The starting design is an 86-residue minibinder that lays its second and third helices against an NAD(P)H-dependent oxidoreductase from Gammaproteobacteria. All structures and outcomes here are computed, and none comes from an assay.

Target sequence: MADAVQRGAIRSGDGEVKVTSLFAAQAGPLDLIRSDAVIFATPENFGYLSGAMKDFLDRVFYPCQGRLEGMPYSVVIGAGNDGSGALKALRRIVRGLALHEVQEAIICQGRLEAETIERCEELGETMSAGLAMGVF

Starting binder sequence: GLSLDEYVDRYGDPELARLMRQLFPNERDPRRLERNYERLKILARIMARQARREHPDASFEEIVRRALEDLIGFLDRLMEARARRQ

A model of the two together, with the target as the first chain:
């Protein structure tokens, strides 16, 4: 899922939008503070965020508090079930950081199908094209 | 017949031209205007594919109408995000 998002974002943002992909364990507060938008990609584990994503959000919450207001975000979730627990958990945390959800979340239940890959590419394309036009 | 992308390009154009005037009223560089118009077309095609997945029995005319509404909605959300960051 994350690779498809990155492909889409690079395609439509070429030359005007820098696209960086990081694993949650390797990312920190400056990666958010220095960004104009963020796309979260997480599995749903036991009805919740991955441990790595939760750890990332815990580490960045207070250092970023008050510094990310209005940052556009979008979400992709890979789940064995409906993914609603991970999505709800993510939204609750990022609302505390005043991030702004700008696209409908993508939840992939089960096997990753071609249509879902296309939707992930489109999500990345949409974010990057919006950024490139400078409407934010 | 026309592909969905081709249909969107042909029949979405008047509304995209209107959006360009609303979004970039003071832009004078024709190359930036052309690039941003191309980006609006990309977005309109994406929204149309999404609308067709959600409404597979709808006509292409209805799909284009929904796609333009979704595009405007996305742009509104981005502008809201920008306003909150200031």
């Amino acid at each position: 899922m994350a690779d498809a998002v990155q492909r889409g974002a690079i395609r439509s943002g070429d030359g005007e939008v820098k696209v960086t992909s990081l694993f949650a364990a390797q990312a920190g507060p400056l990666d958010l503070i220095r960004s104009d938008a963020v796309i979260f990609a997480t599995p749903e584990n036991f009805g919740y965020l991955s441990g790595a994503m939760k750890d990332f959000l815990d580490r960045v919450f207070y250092p970023c508090q008050g510094r990310l207001e209005g940052m556009p975000y979008s979400v992709v979730i890979g789940a064995g079930n409906d993914g609603s627990g991970a999505l709800k958990a993510l939204r609750r945390i990022v609302r505390g950081l005043a991030l702004h959800e700008v696209q409908e979340a993508i939840i992939c239940q089960g096997r990753l199908e071609a249509e879902t890959i296309e939707r992930c590419e489109e999500l990345g394309e949409t974010m990057s094209a919006g950024l490139a036009m400078g409407v934010f | 017949g026309l592909s969905l992308d081709e249909y969107v390009d042909r029949y979405g154009d008047p509304e995209l031209a209107r959006l360009m005037r609303q979004l970039f009223p003071n832009e004078r560089d024709p190359r930036r205007l052309e690039r941003n118009y191309e980006r609006l077309k990309i977005l309109a095609r994406i929204m149309a594919r999404q609308a067709r997945r959600e409404h597979p029995d709808a006509s292409f005319e209805e799909i284009v109408r929904r796609a333009l509404e979704d595009l405007i909605g996305f742009l509104d959300r981005l502008m809201e995000a920008r306003a909150r960051r200031q």

Binder helix 2 follows the target's helix from Glu115 to Met133, with arginines pairing with glutamates on either side of a hydrophobic middle. Helix 3 crosses the target's loops around Gly70 and His100 and its tail, Gly134 to Phe136. Each candidate is compared with its parent, the best design so far.

## Candidate 1: F24W and M79Y

The binder's loop residue Phe24 rests on the target's Met133 and Val135, while Met79 in helix 3 grazes Val135. The F24W/M79Y form is predicted to grip the target less tightly, and is set aside. Trp24 hydrogen-bonds to the Met133 backbone, but it and binder Leu23 lose Val135, which Tyr79 only skims. Either larger side chain could be responsible.

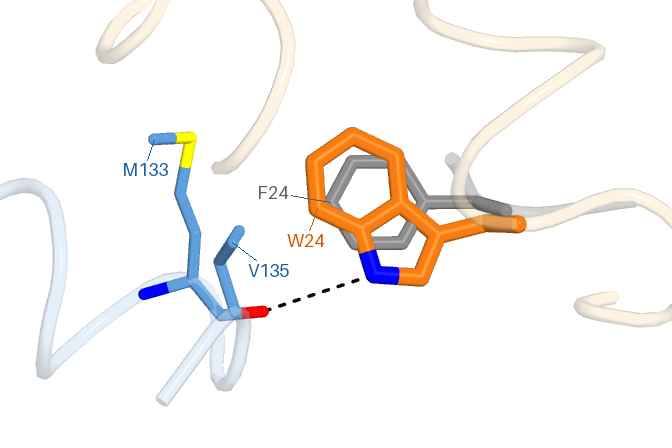
F24W beside Met133 and Val135, with the old side chain gray, the new one orange and target residues blue. These views use one predicted model apiece and draw its polar contacts as dashes; a bond that most other predictions lack is treated as absent in the text.

## Candidate 2: L78N

Leu78, in binder helix 3, sits against the target's Pro72, Val102, Gly130 and Val135. The L78N variant is a keeper, predicted to bind far better, and becomes the parent. Asn78 hydrogen-bonds to target His100 and touches Val102 and Phe136, and binder Phe74 also gains Phe136. The amide probably satisfies a polar partner that leucine cannot, while leaving the tail room to settle.

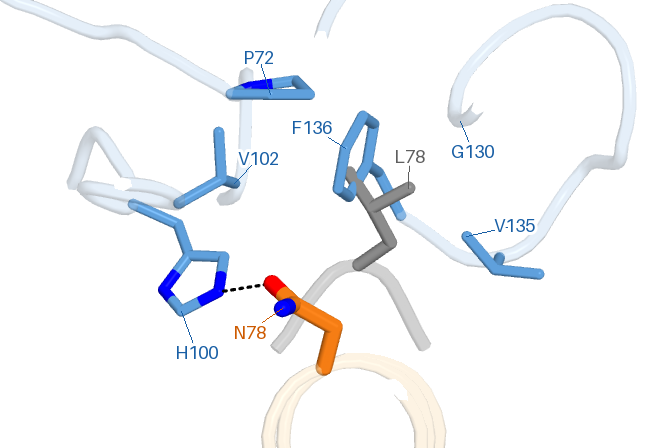
L78N with target Pro72, His100, Val102, Gly130, Val135 and Phe136.

## Candidate 3: R82V

Further along helix 3, binder Arg82 lies against target Phe136. Given R82V, predicted binding drops, so the parent stays. Valine still touches Phe136, but probably lacks the reach and positive charge that suit the tail's exposed backbone oxygens.

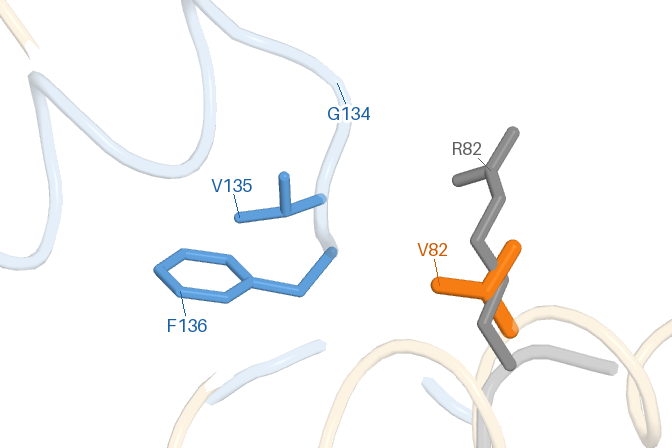
R82V with target Gly134, Val135 and Phe136.

## Candidate 4: A81R

Binder Ala81, in helix 3, touches target His100. The A81R form is modelled as gripping far less tightly and is discarded. Arg81 meets target Gly70 instead, and the pose shifts, costing helix 2 contacts with target Ala129, Ala132 and Met133. There appears to be too little room for a long side chain.

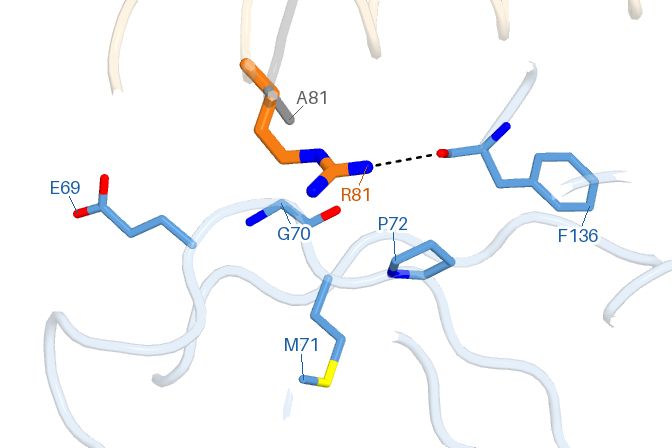
A81R with target Glu69, Gly70, Met71, Pro72 and Phe136, the old binder laid onto the new pose.

## Candidate 5: L43S

Leu43, in binder helix 2, covers the target's Thr126, Ala129 and Met133. The L43S variant is one to drop, with far worse predicted binding. Serine only brushes Ala129 and Met133, and binder Asn78 loses target His100 and Val102. Leucine's nonpolar bulk may help seat both helices.

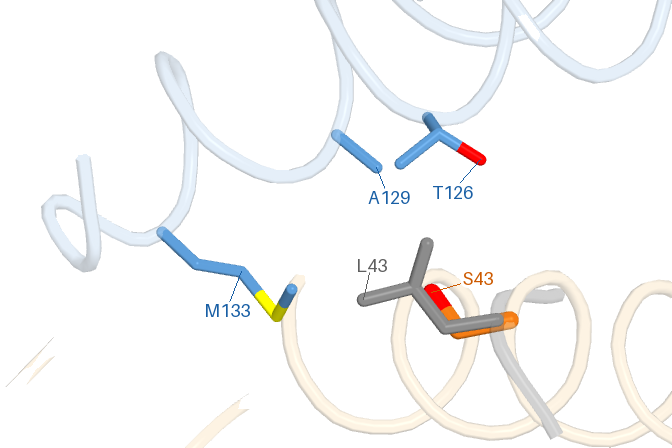
L43S with target Thr126, Ala129 and Met133.

## Candidate 6: A81P

This edit puts proline in place of binder Ala81, next to target His100. Computed binding falls sharply with A81P, and alanine stays. The His100 contact survives, but proline cannot donate a backbone hydrogen bond and probably distorts helix 3.

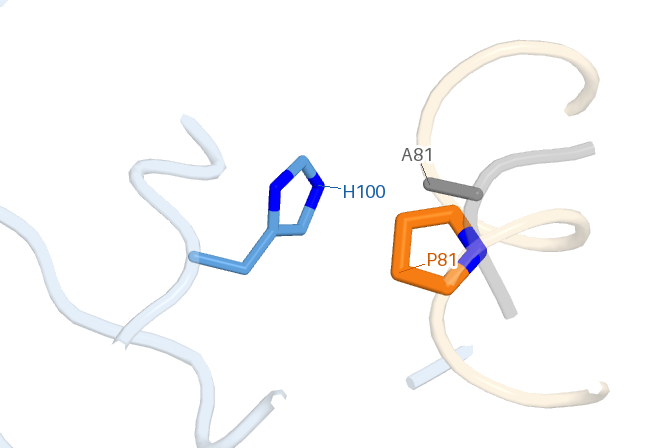
A81P with target His100.

## Candidate 7: R85K

Near the binder's end, Arg85 touches target Gly70 and hydrogen-bonds to the Phe136 backbone. The R85K form is expected to hold the target less tightly and is not kept. Lysine retains the charge and the Gly70 contact but loses the hydrogen bond, suggesting that arginine's longer reach and broad guanidinium group matter.

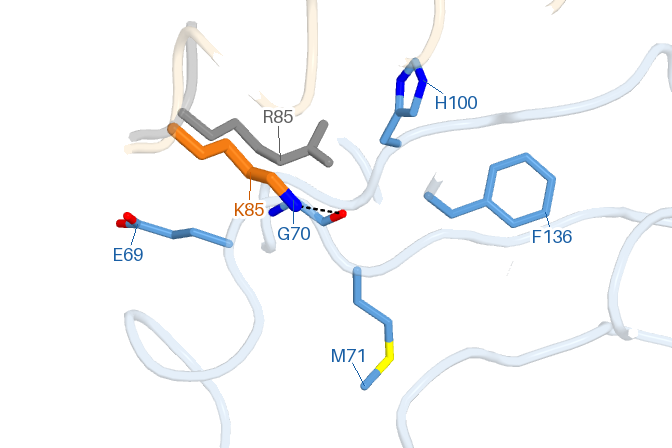
R85K with target Glu69, Gly70, Met71, His100 and Phe136.

## Candidate 8: R49W and L75A

Binder Arg49 in helix 2 forms a salt bridge with target Glu122, and Leu75 in helix 3 leans on Val135. The R49W/L75A variant is dropped, as it is predicted to bind far worse. It cannot be placed reliably on the target, so its contacts are unknown. Removing the charge, the nonpolar bulk or both could account for this.

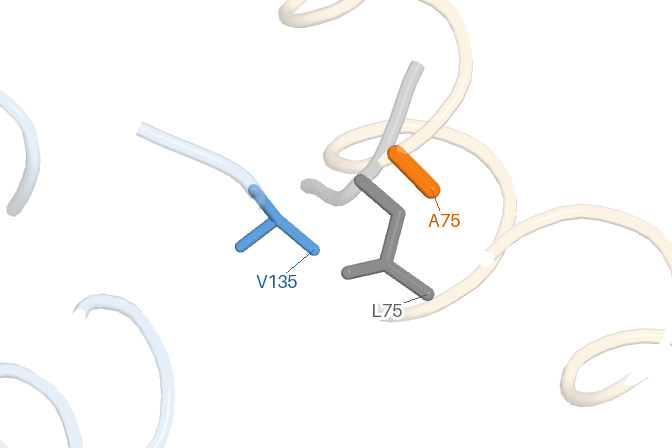
L75A with target Val135, the variant laid onto the parent's pose.

## Candidate 9: R82K

Lysine replaces binder Arg82, which rests on target Phe136. With R82K, predicted binding stays about level, and the parent stands. Lys82 keeps Phe136 and hydrogen-bonds to the target's Gly134 backbone. Unlike valine, it preserves length and charge, which seems to be enough.

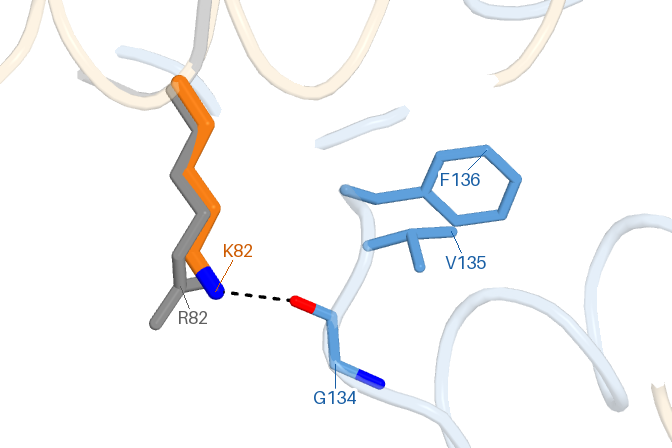
R82K with target Gly134, Val135 and Phe136.

## Candidate 10: I42K

Binder Ile42, in helix 2, makes only glancing contact with target Ser12 and Glu125. The I42K form is predicted to grip about as tightly and is not adopted. Lysine skims the same residues and Arg11 without forming a salt bridge, so the position is probably too peripheral to matter much.

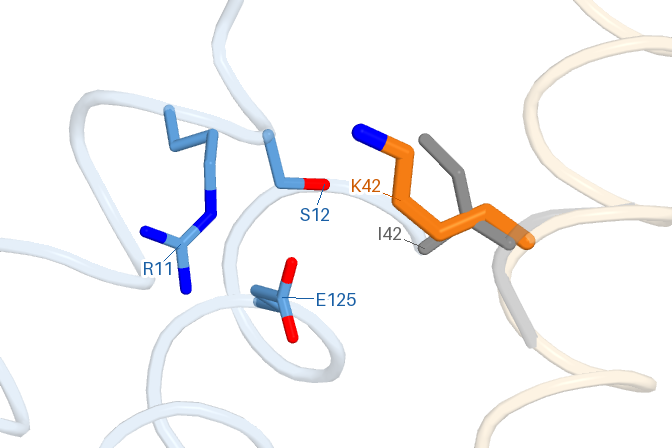
I42K with target Arg11, Ser12 and Glu125.

## Candidate 11: R85L

Leucine replaces binder Arg85, which links target Gly70 and the Phe136 backbone. The R85L variant is another to drop, with weaker computed binding. Leu85 touches target Glu69 and Gly70, but this apparently does not make up for the lost hydrogen bond and charge.

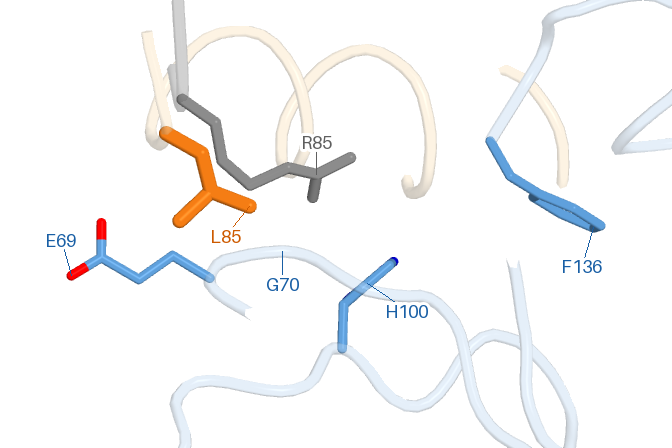
R85L with target Glu69, Gly70, His100 and Phe136.

## Candidate 12: I46M

Ile46, in binder helix 2, lies against target Glu122 and Glu125. Given I46M, predicted binding drops steeply, so isoleucine stays. Methionine touches the same glutamates, while binder Asn78 loses target Val102. These contacts hardly explain so large a fall, though isoleucine's stiffer, branched shape may fit better.

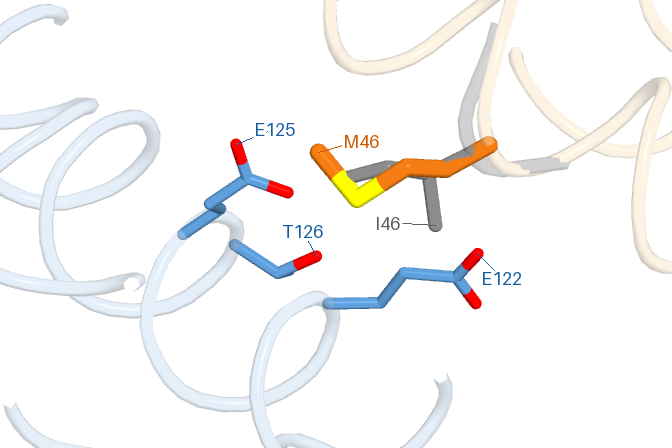
I46M with target Glu122, Glu125 and Thr126.

## Candidate 13: R85D

Aspartate takes the place of binder Arg85, beside target Gly70 and Phe136. The R85D form is modelled as gripping far less tightly and is rejected. Asp85 scarcely reaches Gly70 and makes no bond to Phe136. Its negative charge is probably unwelcome near target Glu69 and the end of the chain.

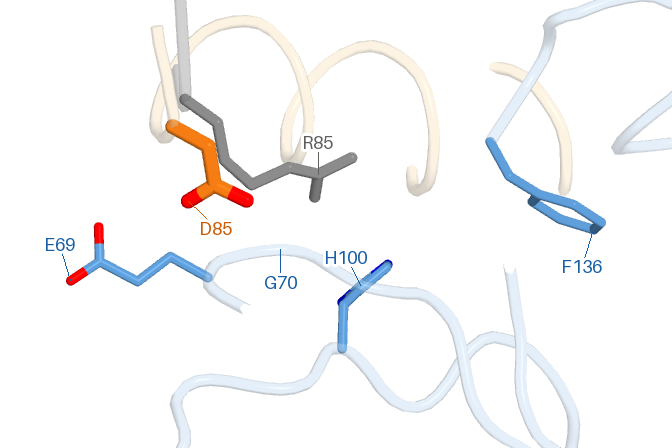
R85D with target Glu69, Gly70, His100 and Phe136.

## Candidate 14: M79F and R85K

In this parent, binder Met79 rests on target Val135, while Arg85 holds Gly70 and the Phe136 backbone. The M79F/R85K variant is dropped for far worse predicted binding. Phe79 only grazes Val135, and Lys85 only grazes Glu69 and Gly70. R85K alone costs less, which suggests that the rigid ring at 79 adds to the damage.

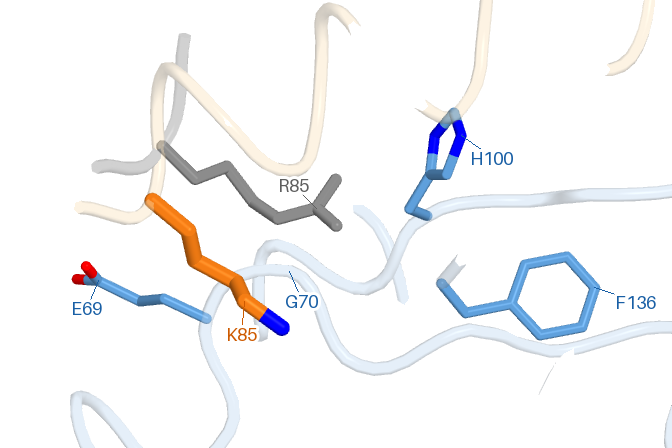
R85K with target Glu69, Gly70, His100 and Phe136.

## Candidate 15: L23I and F24Y

Binder Leu23 in helix 1 brushes target Val135, and neighboring Phe24 rests on Met133. With L23I and F24Y, predicted binding rises, and this becomes the parent. Tyr24 adds a hydrogen bond to the Met133 backbone, Ile23 skims Met133 and Val135, and binder Asn78 gains a bond to the target's Val102 backbone. The new bonds plausibly help, but neither edit is tested alone, and Trp24 bonds to the same backbone in a candidate that fares worse.

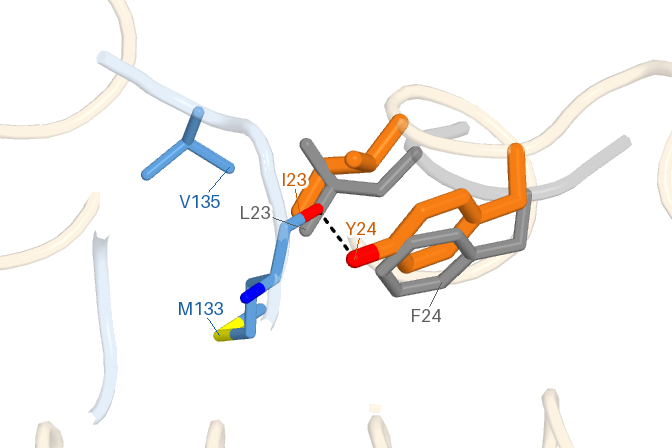
F24Y and L23I with target Met133 and Val135.

## Candidate 16: L43K

Binder Leu43 now touches target Thr126 and Ala129. The L43K form is predicted to grip less tightly, so leucine stays. Lysine hydrogen-bonds to Thr126 but loses Ala129, and binder Arg85 gives up its bond to the tail. As with serine, a polar group seems a poor match for this largely nonpolar patch.

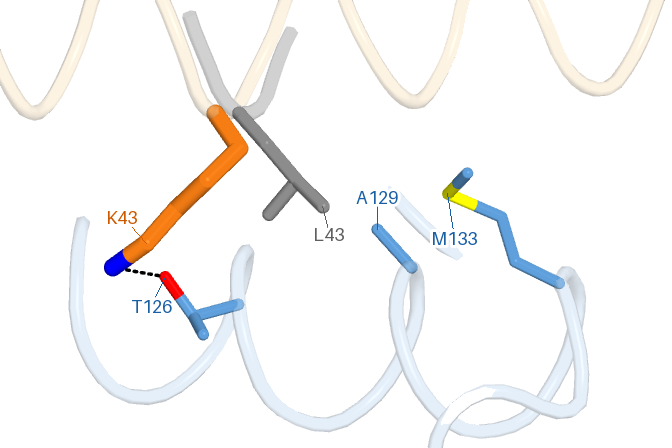
L43K with target Thr126, Ala129 and Met133.

## Candidate 17: R82K

In the current parent, binder Arg82 touches target Phe136 and hydrogen-bonds to the Gly134 backbone. The R82K variant brings no real gain or loss in predicted binding, and arginine is retained. Lysine reproduces both interactions, so either long, basic side chain appears to serve.

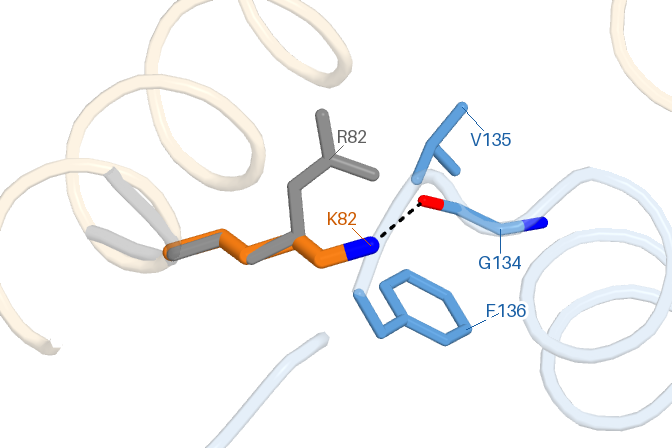
R82K with target Gly134, Val135 and Phe136.

## Candidate 18: R85E

Glutamate replaces binder Arg85, still in contact with target Gly70 and the Phe136 backbone. Computed binding drops a long way with R85E, which is not kept. Glu85 reaches Gly70 but loses the bond to Phe136, which binder Arg82 picks up. Both acids fare worse than lysine or leucine, pointing to charge repulsion.

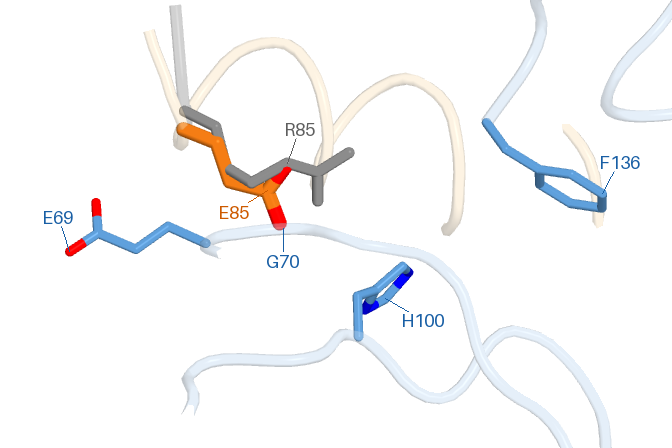
R85E with target Glu69, Gly70, His100 and Phe136.

## Candidate 19: M79Q

Binder Met79 leans on target Val135 from helix 3. The M79Q form is expected to grip far less tightly and is discarded. No dependable pose emerges, so the cause is uncertain, but a polar amide may be unable to stand in for methionine against valine.

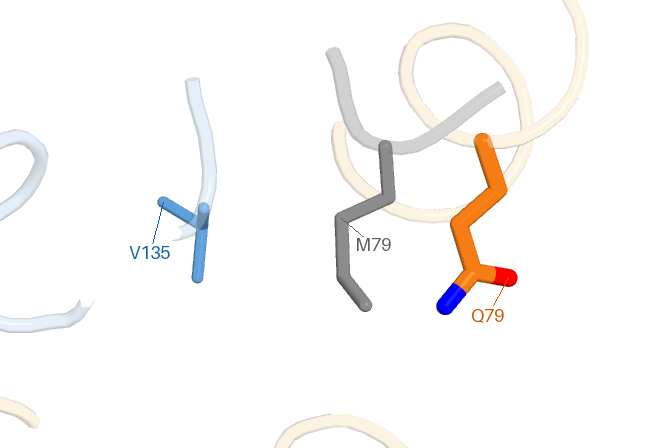
M79Q with target Val135, the variant laid onto the parent's pose.

## The resulting design

Candidate 15 is the best overall, carrying L23I, F24Y and L78N. It is predicted to bind far better than the starting design, and its interface is modelled with confidence.

Final binder sequence: GLSLDEYVDRYGDPELARLMRQIYPNERDPRRLERNYERLKILARIMARQARREHPDASFEEIVRRALEDLIGFLDRNMEARARRQ

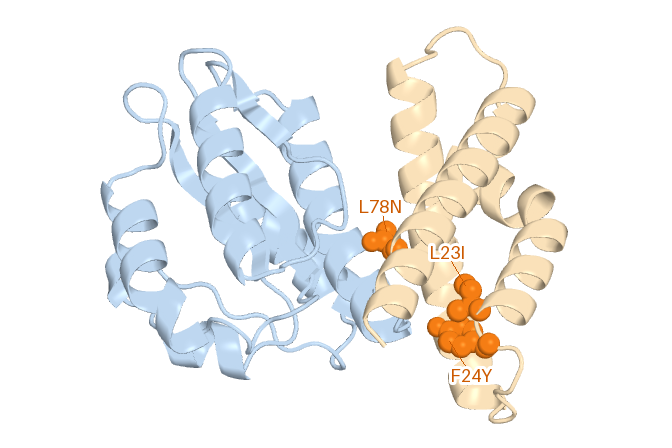
The final complex, with the target pale blue, the binder pale orange and side chains that differ from the start as orange spheres.

## What this target wants

Along the target's helix, the predictions favor nonpolar contact flanked by positive charge. Binder Leu43 covers Thr126 and Ala129, Ile46 meets Glu122 and Glu125, and Leu40 and Tyr24 gather around Met133. Binder Arg35, Arg39 and Arg53 pair with the target's acidic residues, though none is tested by an edit.

At the target's loops and tail, the predictions favor well-placed hydrogen-bond donors. Asparagine at binder position 78, facing His100 and Val102, gives the largest gain. Position 85 prefers arginine, 82 accepts arginine or lysine, and 79 does best with methionine against Val135.

The predictions argue against acids at binder position 85, arginine or proline at 81, serine or lysine at 43, methionine at 46, valine at 82, and glutamine or possibly an aromatic ring at 79.